Designing a nanobody against a cupin domain

How does a protein grip a surface that mixes acidic side chains with aromatic and aliphatic ones? Burying a nonpolar group is usually favorable, but a charge taken out of water needs a partner. Our site, on a cupin domain-containing protein from Actinomycetes, poses both problems, and our binder is a nanobody. Nothing here has been made or assayed, so every structure and outcome is a computed prediction.

The target sequence: MAQISQWNPENTVPTTDEVDKDTVLEGDPKQESVIQWRSPDNTVVAGIFRSTVGKFTFSQVGDESTIVRKGRVIVTAEDGSSVDCRPGDVMNISRDATCVFDVLEDLEDYFVISNPDGVAL

The starting nanobody: EVQLVESGGGLVQPGGSLRLSCTASGMNFKFARYGWYRQAPGNQRELAATISFLGKTKYADSVKGRFTISRDKNTVYLQMNSLKPEDTAVYYCHLRLNARPGLQAEYWGQGTQVTVSS

Numbering runs sequentially along each chain and follows no antibody scheme. Mutations are always in the binder, and the partners they touch belong to the target. Each mutant is built on, and compared with, the best design so far, which we call the reference.

Q: Lysine 30 in CDR1 forms a salt bridge with target Glu78 and touches Thr98, while alanine 105 in CDR3 rests on target Ala120. How do lysine 30 to arginine and alanine 105 to tyrosine look for binding?

A: Promising: predicted binding improves, and this mutant becomes the reference. Arg30 gives up the salt bridge but hydrogen-bonds to target Thr98. Tyr105 lies against target Ala120 and Leu121 and hydrogen-bonds to their backbone. Either added reach could explain the gain.

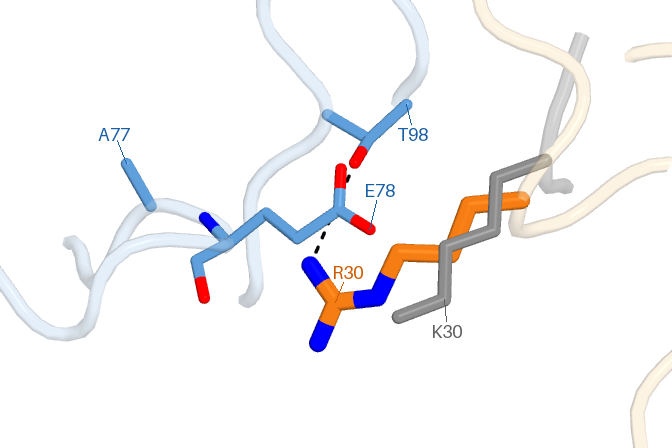
Lysine 30 to arginine beside target Glu78 and Thr98, with the old side chain gray, the new one orange and target residues blue. Here and below, any dashes link polar atoms that lie close in one sampled model; the text goes by what most predictions agree on, which may be fewer bonds.

Q: Arg30 holds target Glu78 and Thr98, Arg33 in CDR1 pairs with Asp20 and Asp22, and Asn98 in CDR3 touches Thr23 and the Thr57 to Ser59 stretch. Would arginine 30 to isoleucine, arginine 33 to lysine and asparagine 98 to aspartate bind better or worse?

A: Worse than the reference, by prediction. Lys33 keeps the salt bridges, but Ile30 cannot hydrogen-bond through its side chain, and Asp98 sits near target Asp20. Repulsion between those acids probably contributes.

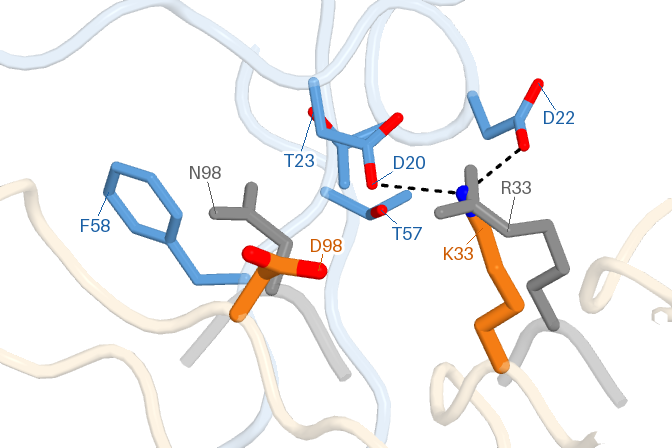
Asparagine 98 to aspartate and arginine 33 to lysine near target Asp20, Asp22 and Thr23.

Q: In CDR3, Leu97 grazes target Ser59, Asn98 bonds to its backbone, and Arg100 lies among Phe49, Phe58 and Phe101, pairing with Glu64 and Asp109. Do leucine 97 to tyrosine, asparagine 98 to leucine and arginine 100 to serine weaken binding?

A: Yes, greatly, in the model. No reliable pose emerges. Serine has neither the length nor the charge to fill arginine's pocket, though the other mutations may share the blame.

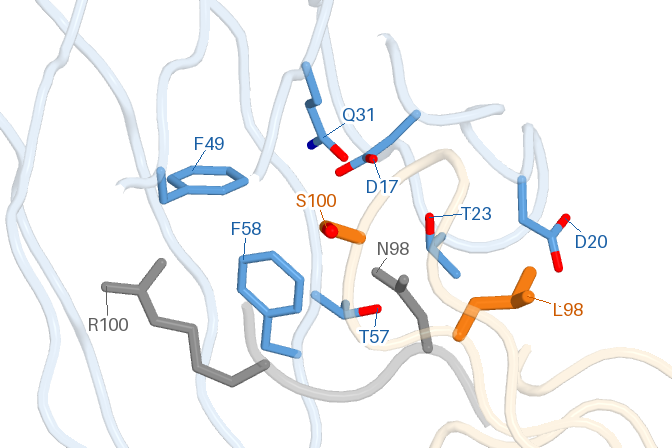
Arginine 100 to serine and asparagine 98 to leucine, overlaid on the reference pose near target Asp20, Phe49 and Phe58.

Q: Phe31 in CDR1 covers target Thr57, Thr98, Cys99 and Val100, and Phe53 in CDR2 touches Leu25 and Thr57. Do phenylalanine 31 to tyrosine and phenylalanine 53 to tyrosine compromise recognition?

A: Yes, predicted recognition is severely compromised. Tyr31 loses target Val100, and Tyr53 loses Leu25. Neither hydroxyl finds a partner, so these nonpolar contacts may suit plain rings better.

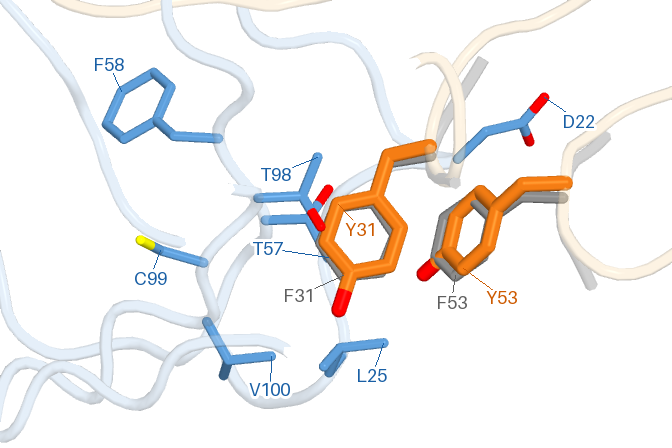
Phenylalanines 31 and 53 to tyrosine beside target Leu25, Thr57 and Val100.

Q: Phe31 sits on that same target patch, and Leu97 just brushes Ser59. True or false: phenylalanine 31 to threonine with leucine 97 to glutamate would boost affinity.

A: False; predicted affinity falls steeply, and the complex cannot be placed with confidence. Removing a ring and bringing another acid toward an acidic site are both plausible causes.

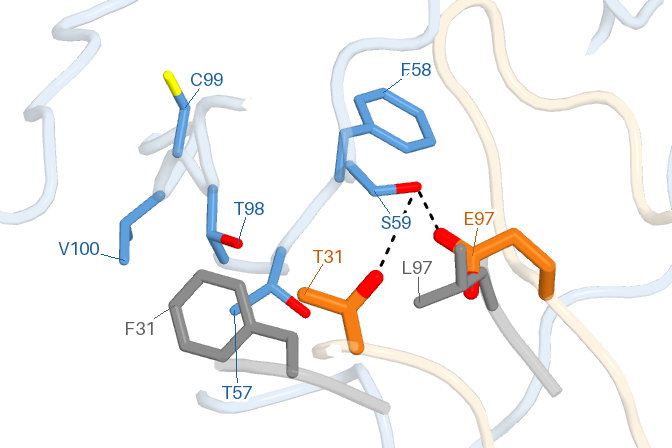
Phenylalanine 31 to threonine and leucine 97 to glutamate near target Thr57, Ser59 and Thr98.

Q: Phe31 packs around target Thr98, Arg33 pairs with Asp20 and Asp22, and Arg100 with Glu64 and Asp109. Explain whether phenylalanine 31 to histidine, arginine 33 to histidine and arginine 100 to tyrosine gain or lose affinity.

A: The mutant loses much of its predicted affinity and has no dependable pose. Histidine is mostly neutral at physiological pH, as is tyrosine, so both acidic pairs probably lose their counter-charge.

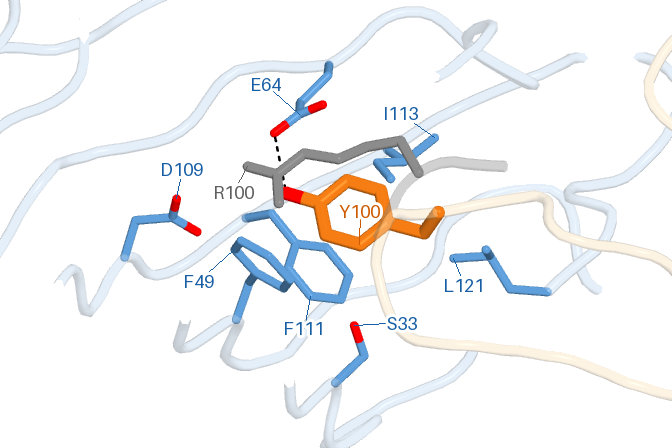
Arginine 100 to tyrosine among target Phe49, Glu64, Asp109 and Phe111.

Q: Asn28 in CDR1 hydrogen-bonds to target Glu78 and the Asp96 backbone, and both it and Arg30 touch Thr98. How do asparagine 28 to serine and arginine 30 to leucine look?

A: Very poor; modelled binding deteriorates sharply. Ser28 keeps only its bond to target Glu78, and Leu30 makes little contact. This edge seems to favor longer polar side chains.

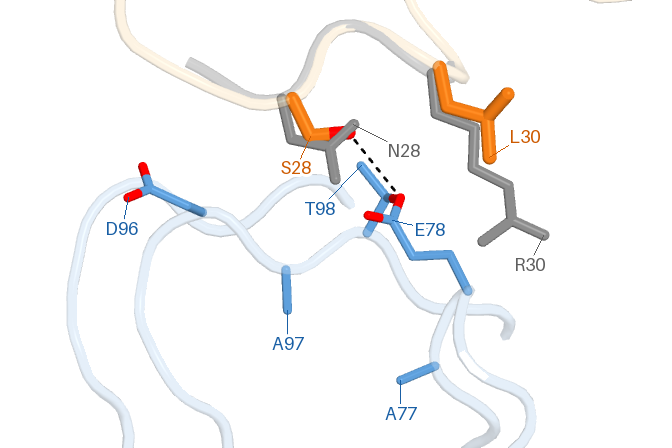
Asparagine 28 to serine and arginine 30 to leucine near target Glu78, Asp96 and Thr98.

Q: Asn28 links target Glu78 and Asp96, while Leu97 only skims Ser59. Would asparagine 28 to histidine with leucine 97 to tryptophan bind better or worse?

A: Far worse than the reference, as computed. The pose is too uncertain to read, so crowding by the new rings is only a guess.

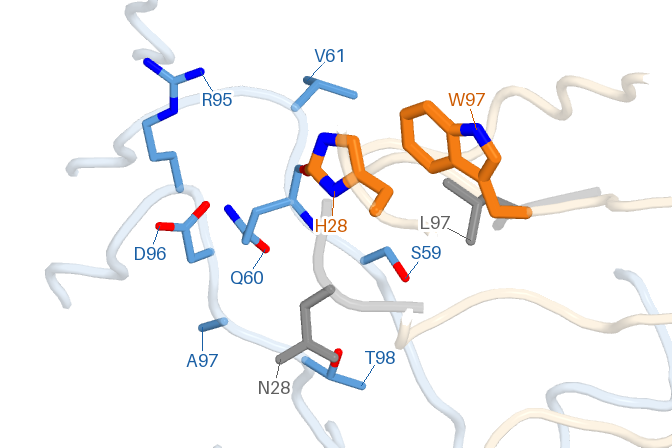
Asparagine 28 to histidine and leucine 97 to tryptophan near target Ser59, Asp96 and Thr98.

Q: Asn28 bonds to target Glu78 and Asp96, and Pro101 in CDR3 touches Ser33, Phe111 and Leu121. Do asparagine 28 to serine and proline 101 to glutamine weaken binding?

A: Yes, they are predicted to. Ser28 bonds to target Glu78 and Thr98 but misses the Asp96 backbone, perhaps because it is shorter. Gln101 keeps Phe111 and Leu121 but leaves Ser33. Either loss could matter.

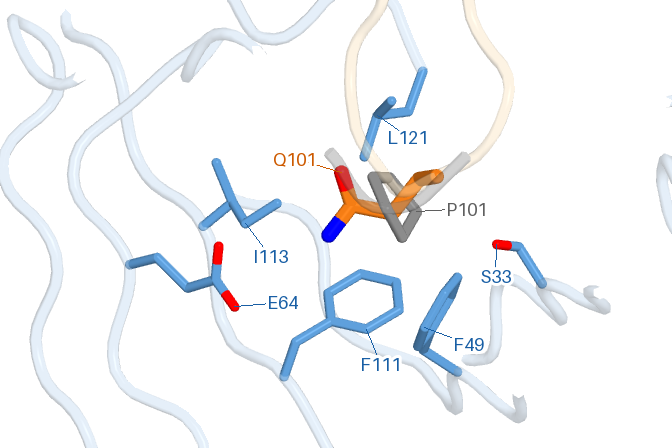
Proline 101 to glutamine beside target Ser33, Phe111 and Leu121.

Q: Phe53 rests on target Leu25 and Thr57, and Arg100 reaches Glu64 and Asp109. Do phenylalanine 53 to glutamate and arginine 100 to lysine compromise recognition?

A: Yes, badly, according to the prediction. Lys100 keeps the salt bridges and aromatic neighbors but loses a backbone bond to target Ser59. Glu53 hydrogen-bonds to Thr57 and leaves Leu25. The cost may lie in the lost ring, or in lysine's poorer imitation of a flat guanidinium group.

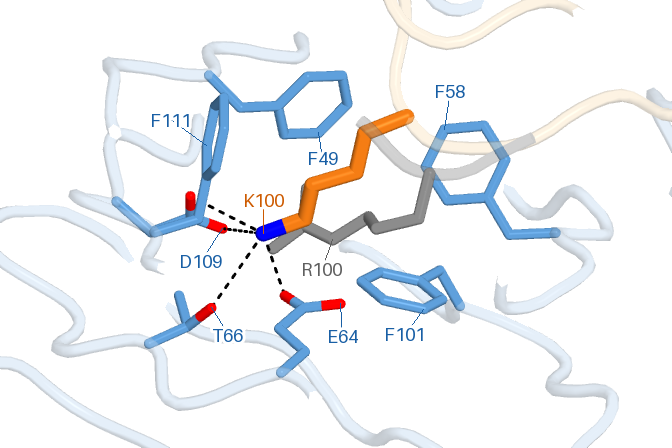
Arginine 100 to lysine among target Phe49, Phe58, Glu64 and Asp109.

Q: Arg30 contacts target Glu78 and Thr98, and Arg100 occupies the acidic, aromatic pocket. True or false: arginine 30 to leucine with arginine 100 to asparagine would boost affinity.

A: False; computed affinity drops a long way. Leu30 loses target Thr98. Asn100 hydrogen-bonds to Gln60 and Glu64 but misses Asp109, Phe49 and Phe101. A short neutral amide probably cannot replace a long cation.

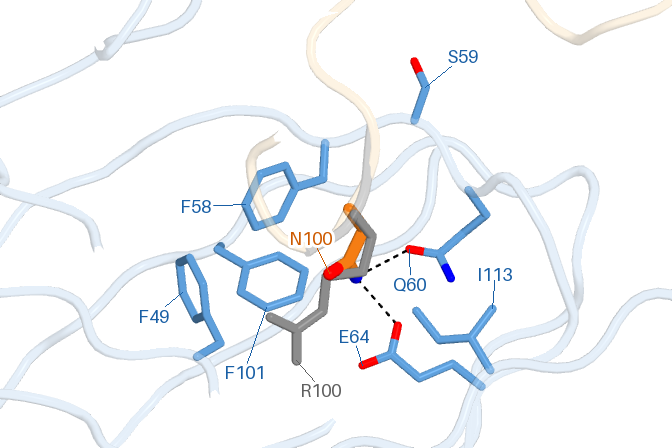
Arginine 100 to asparagine near target Phe58, Gln60 and Glu64.

Q: Ala99 in CDR3 barely reaches target Phe58, Ser59 and Val61, and Pro101 touches Ser33, Phe111 and Leu121. Explain whether alanine 99 to threonine with proline 101 to glutamine gains or loses affinity.

A: It gains predicted affinity and becomes the reference. Thr99 settles against target Val61 and Leu121, Gln101 keeps proline's partners, and binder Asn98 now bonds to target Asp20. Gln101 also appeared in a weaker mutant, so threonine filling a gap is an attractive, though unproven, explanation.

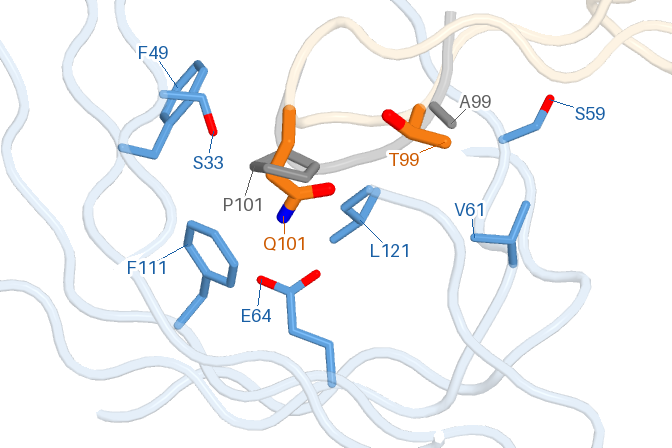
Proline 101 to glutamine and alanine 99 to threonine near target Val61, Phe111 and Leu121.

Q: Phe53 now touches target Thr57, and Asn98 contacts Asp20, Thr23 and the Ser59 backbone. How do phenylalanine 53 to tyrosine and asparagine 98 to tryptophan look?

A: Poor; binding is expected to deteriorate. Trp98 keeps asparagine's contacts, but Tyr53 only grazes the target, and binder Arg96 loses its salt bridge to target Asp20. The bulky indole may disturb that neighbor.

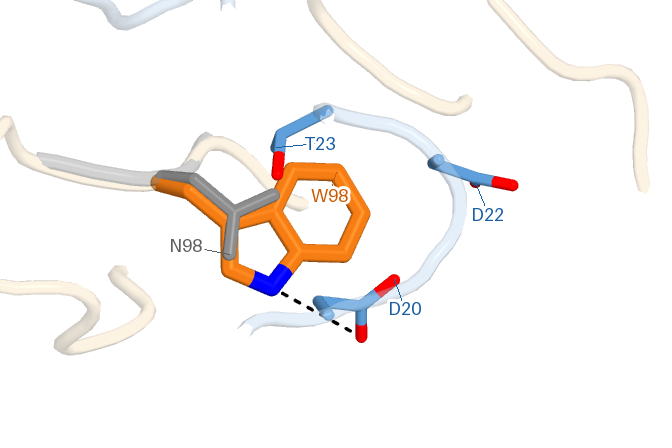
Asparagine 98 to tryptophan beside target Asp20, Asp22 and Thr23.

Q: Asn28 bonds to target Glu78, Asp96 and Thr98, Phe31 covers Thr57, Thr98 and Cys99, and Tyr105 lies on Val61 and Ala120. Would asparagine 28 to aspartate, phenylalanine 31 to leucine and tyrosine 105 to aspartate bind better or worse?

A: Much worse, in the prediction. Asp28 loses its hydrogen bonds, plausibly because it lacks an amide donor and faces acids. Leu31 trades target Cys99 for Phe58, and Asp105 leaves Val61 for Leu121.

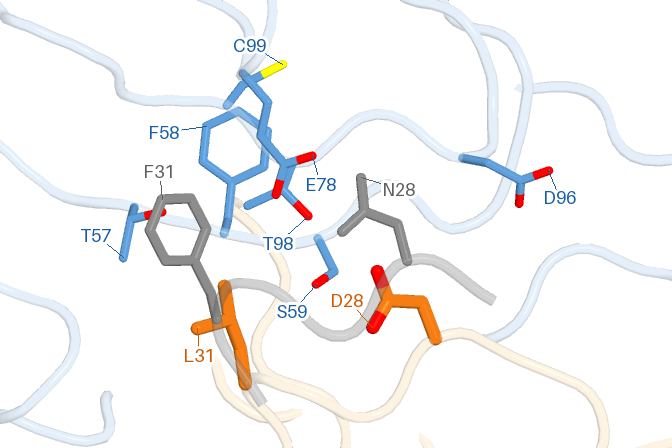
Phenylalanine 31 to leucine and asparagine 28 to aspartate near target Thr57, Glu78 and Asp96.

Q: In CDR1, Met27 skims target Gln60 and Asp96 and Tyr34 has no steady partner, while Leu103 in CDR3 touches target Leu121. Do methionine 27 to arginine, tyrosine 34 to phenylalanine and leucine 103 to phenylalanine weaken binding?

A: No, they strengthen modelled binding, and all are carried forward. Arg27 remains peripheral, Phe34 has no steady partner either, and Phe103 still rests on target Leu121. The contacts do not explain the gain, though a broader ring or extra positive charge might help.

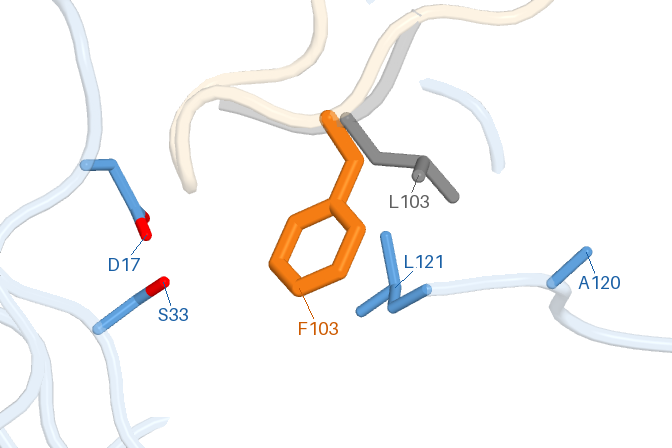
Leucine 103 to phenylalanine beside target Ala120 and Leu121.

Q: Leu97 now packs against target Ser59, and Thr99 against Val61 and Leu121. Do leucine 97 to glycine and threonine 99 to proline compromise recognition?

A: Yes, predicted recognition suffers heavily, leaving no trustworthy pose. Glycine loosens a backbone and proline restricts it, so together they may misshape CDR3.

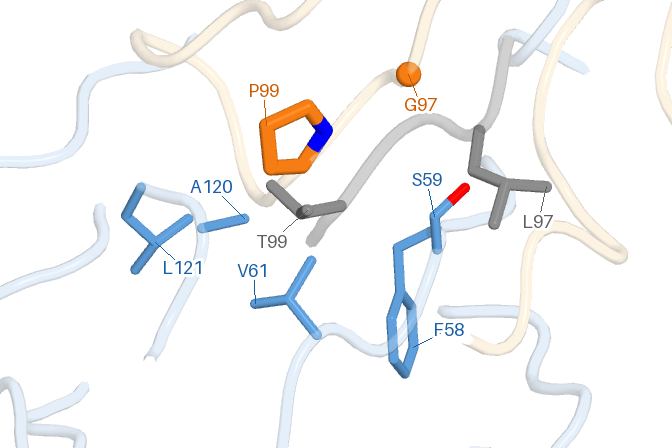
Threonine 99 to proline and leucine 97 to glycine near target Ser59, Val61 and Leu121.

The best design overall carries Arg27, Arg30, Phe34, Thr99, Gln101, Phe103 and Tyr105. It is predicted to bind far better than the start, with a confidently modelled interface.

Its sequence: EVQLVESGGGLVQPGGSLRLSCTASGRNFRFARFGWYRQAPGNQRELAATISFLGKTKYADSVKGRFTISRDKNTVYLQMNSLKPEDTAVYYCHLRLNTRQGFQYEYWGQGTQVTVSS

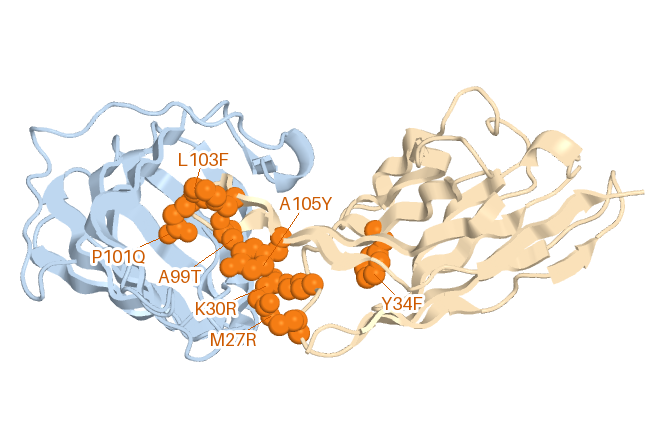
The final complex, with the target pale blue, the binder pale orange and side chains that differ from the start as orange spheres.

So what does this target want? Mutations came in groups, so each preference is an inference. The predictions favor arginine at binder position 100, meeting target Glu64 and Asp109 among aromatic rings. Beside it, Asn98 pairs with the target's Ser59 backbone and joins binder Arg96 in holding target Asp20. They favor Asn28 and Arg30 as hydrogen-bonding partners along the target's Glu78, Asp96 and Thr98 edge, and phenylalanines at 31 and 53 around target Thr57. Binder Thr99, Gln101, Phe103 and Tyr105 together cover the target's Val61, Phe111, Ala120 and Leu121, with the rings at 103 and 105 lying on the chain's tail.

The predictions discourage new acids in the binder, hydroxyls on the rings at 31 and 53, aliphatic side chains at 30, and replacing Asn28, Leu97, Asn98 or Arg100. They leave more room for change at lightly engaged positions, where a somewhat larger side chain may extend the contact.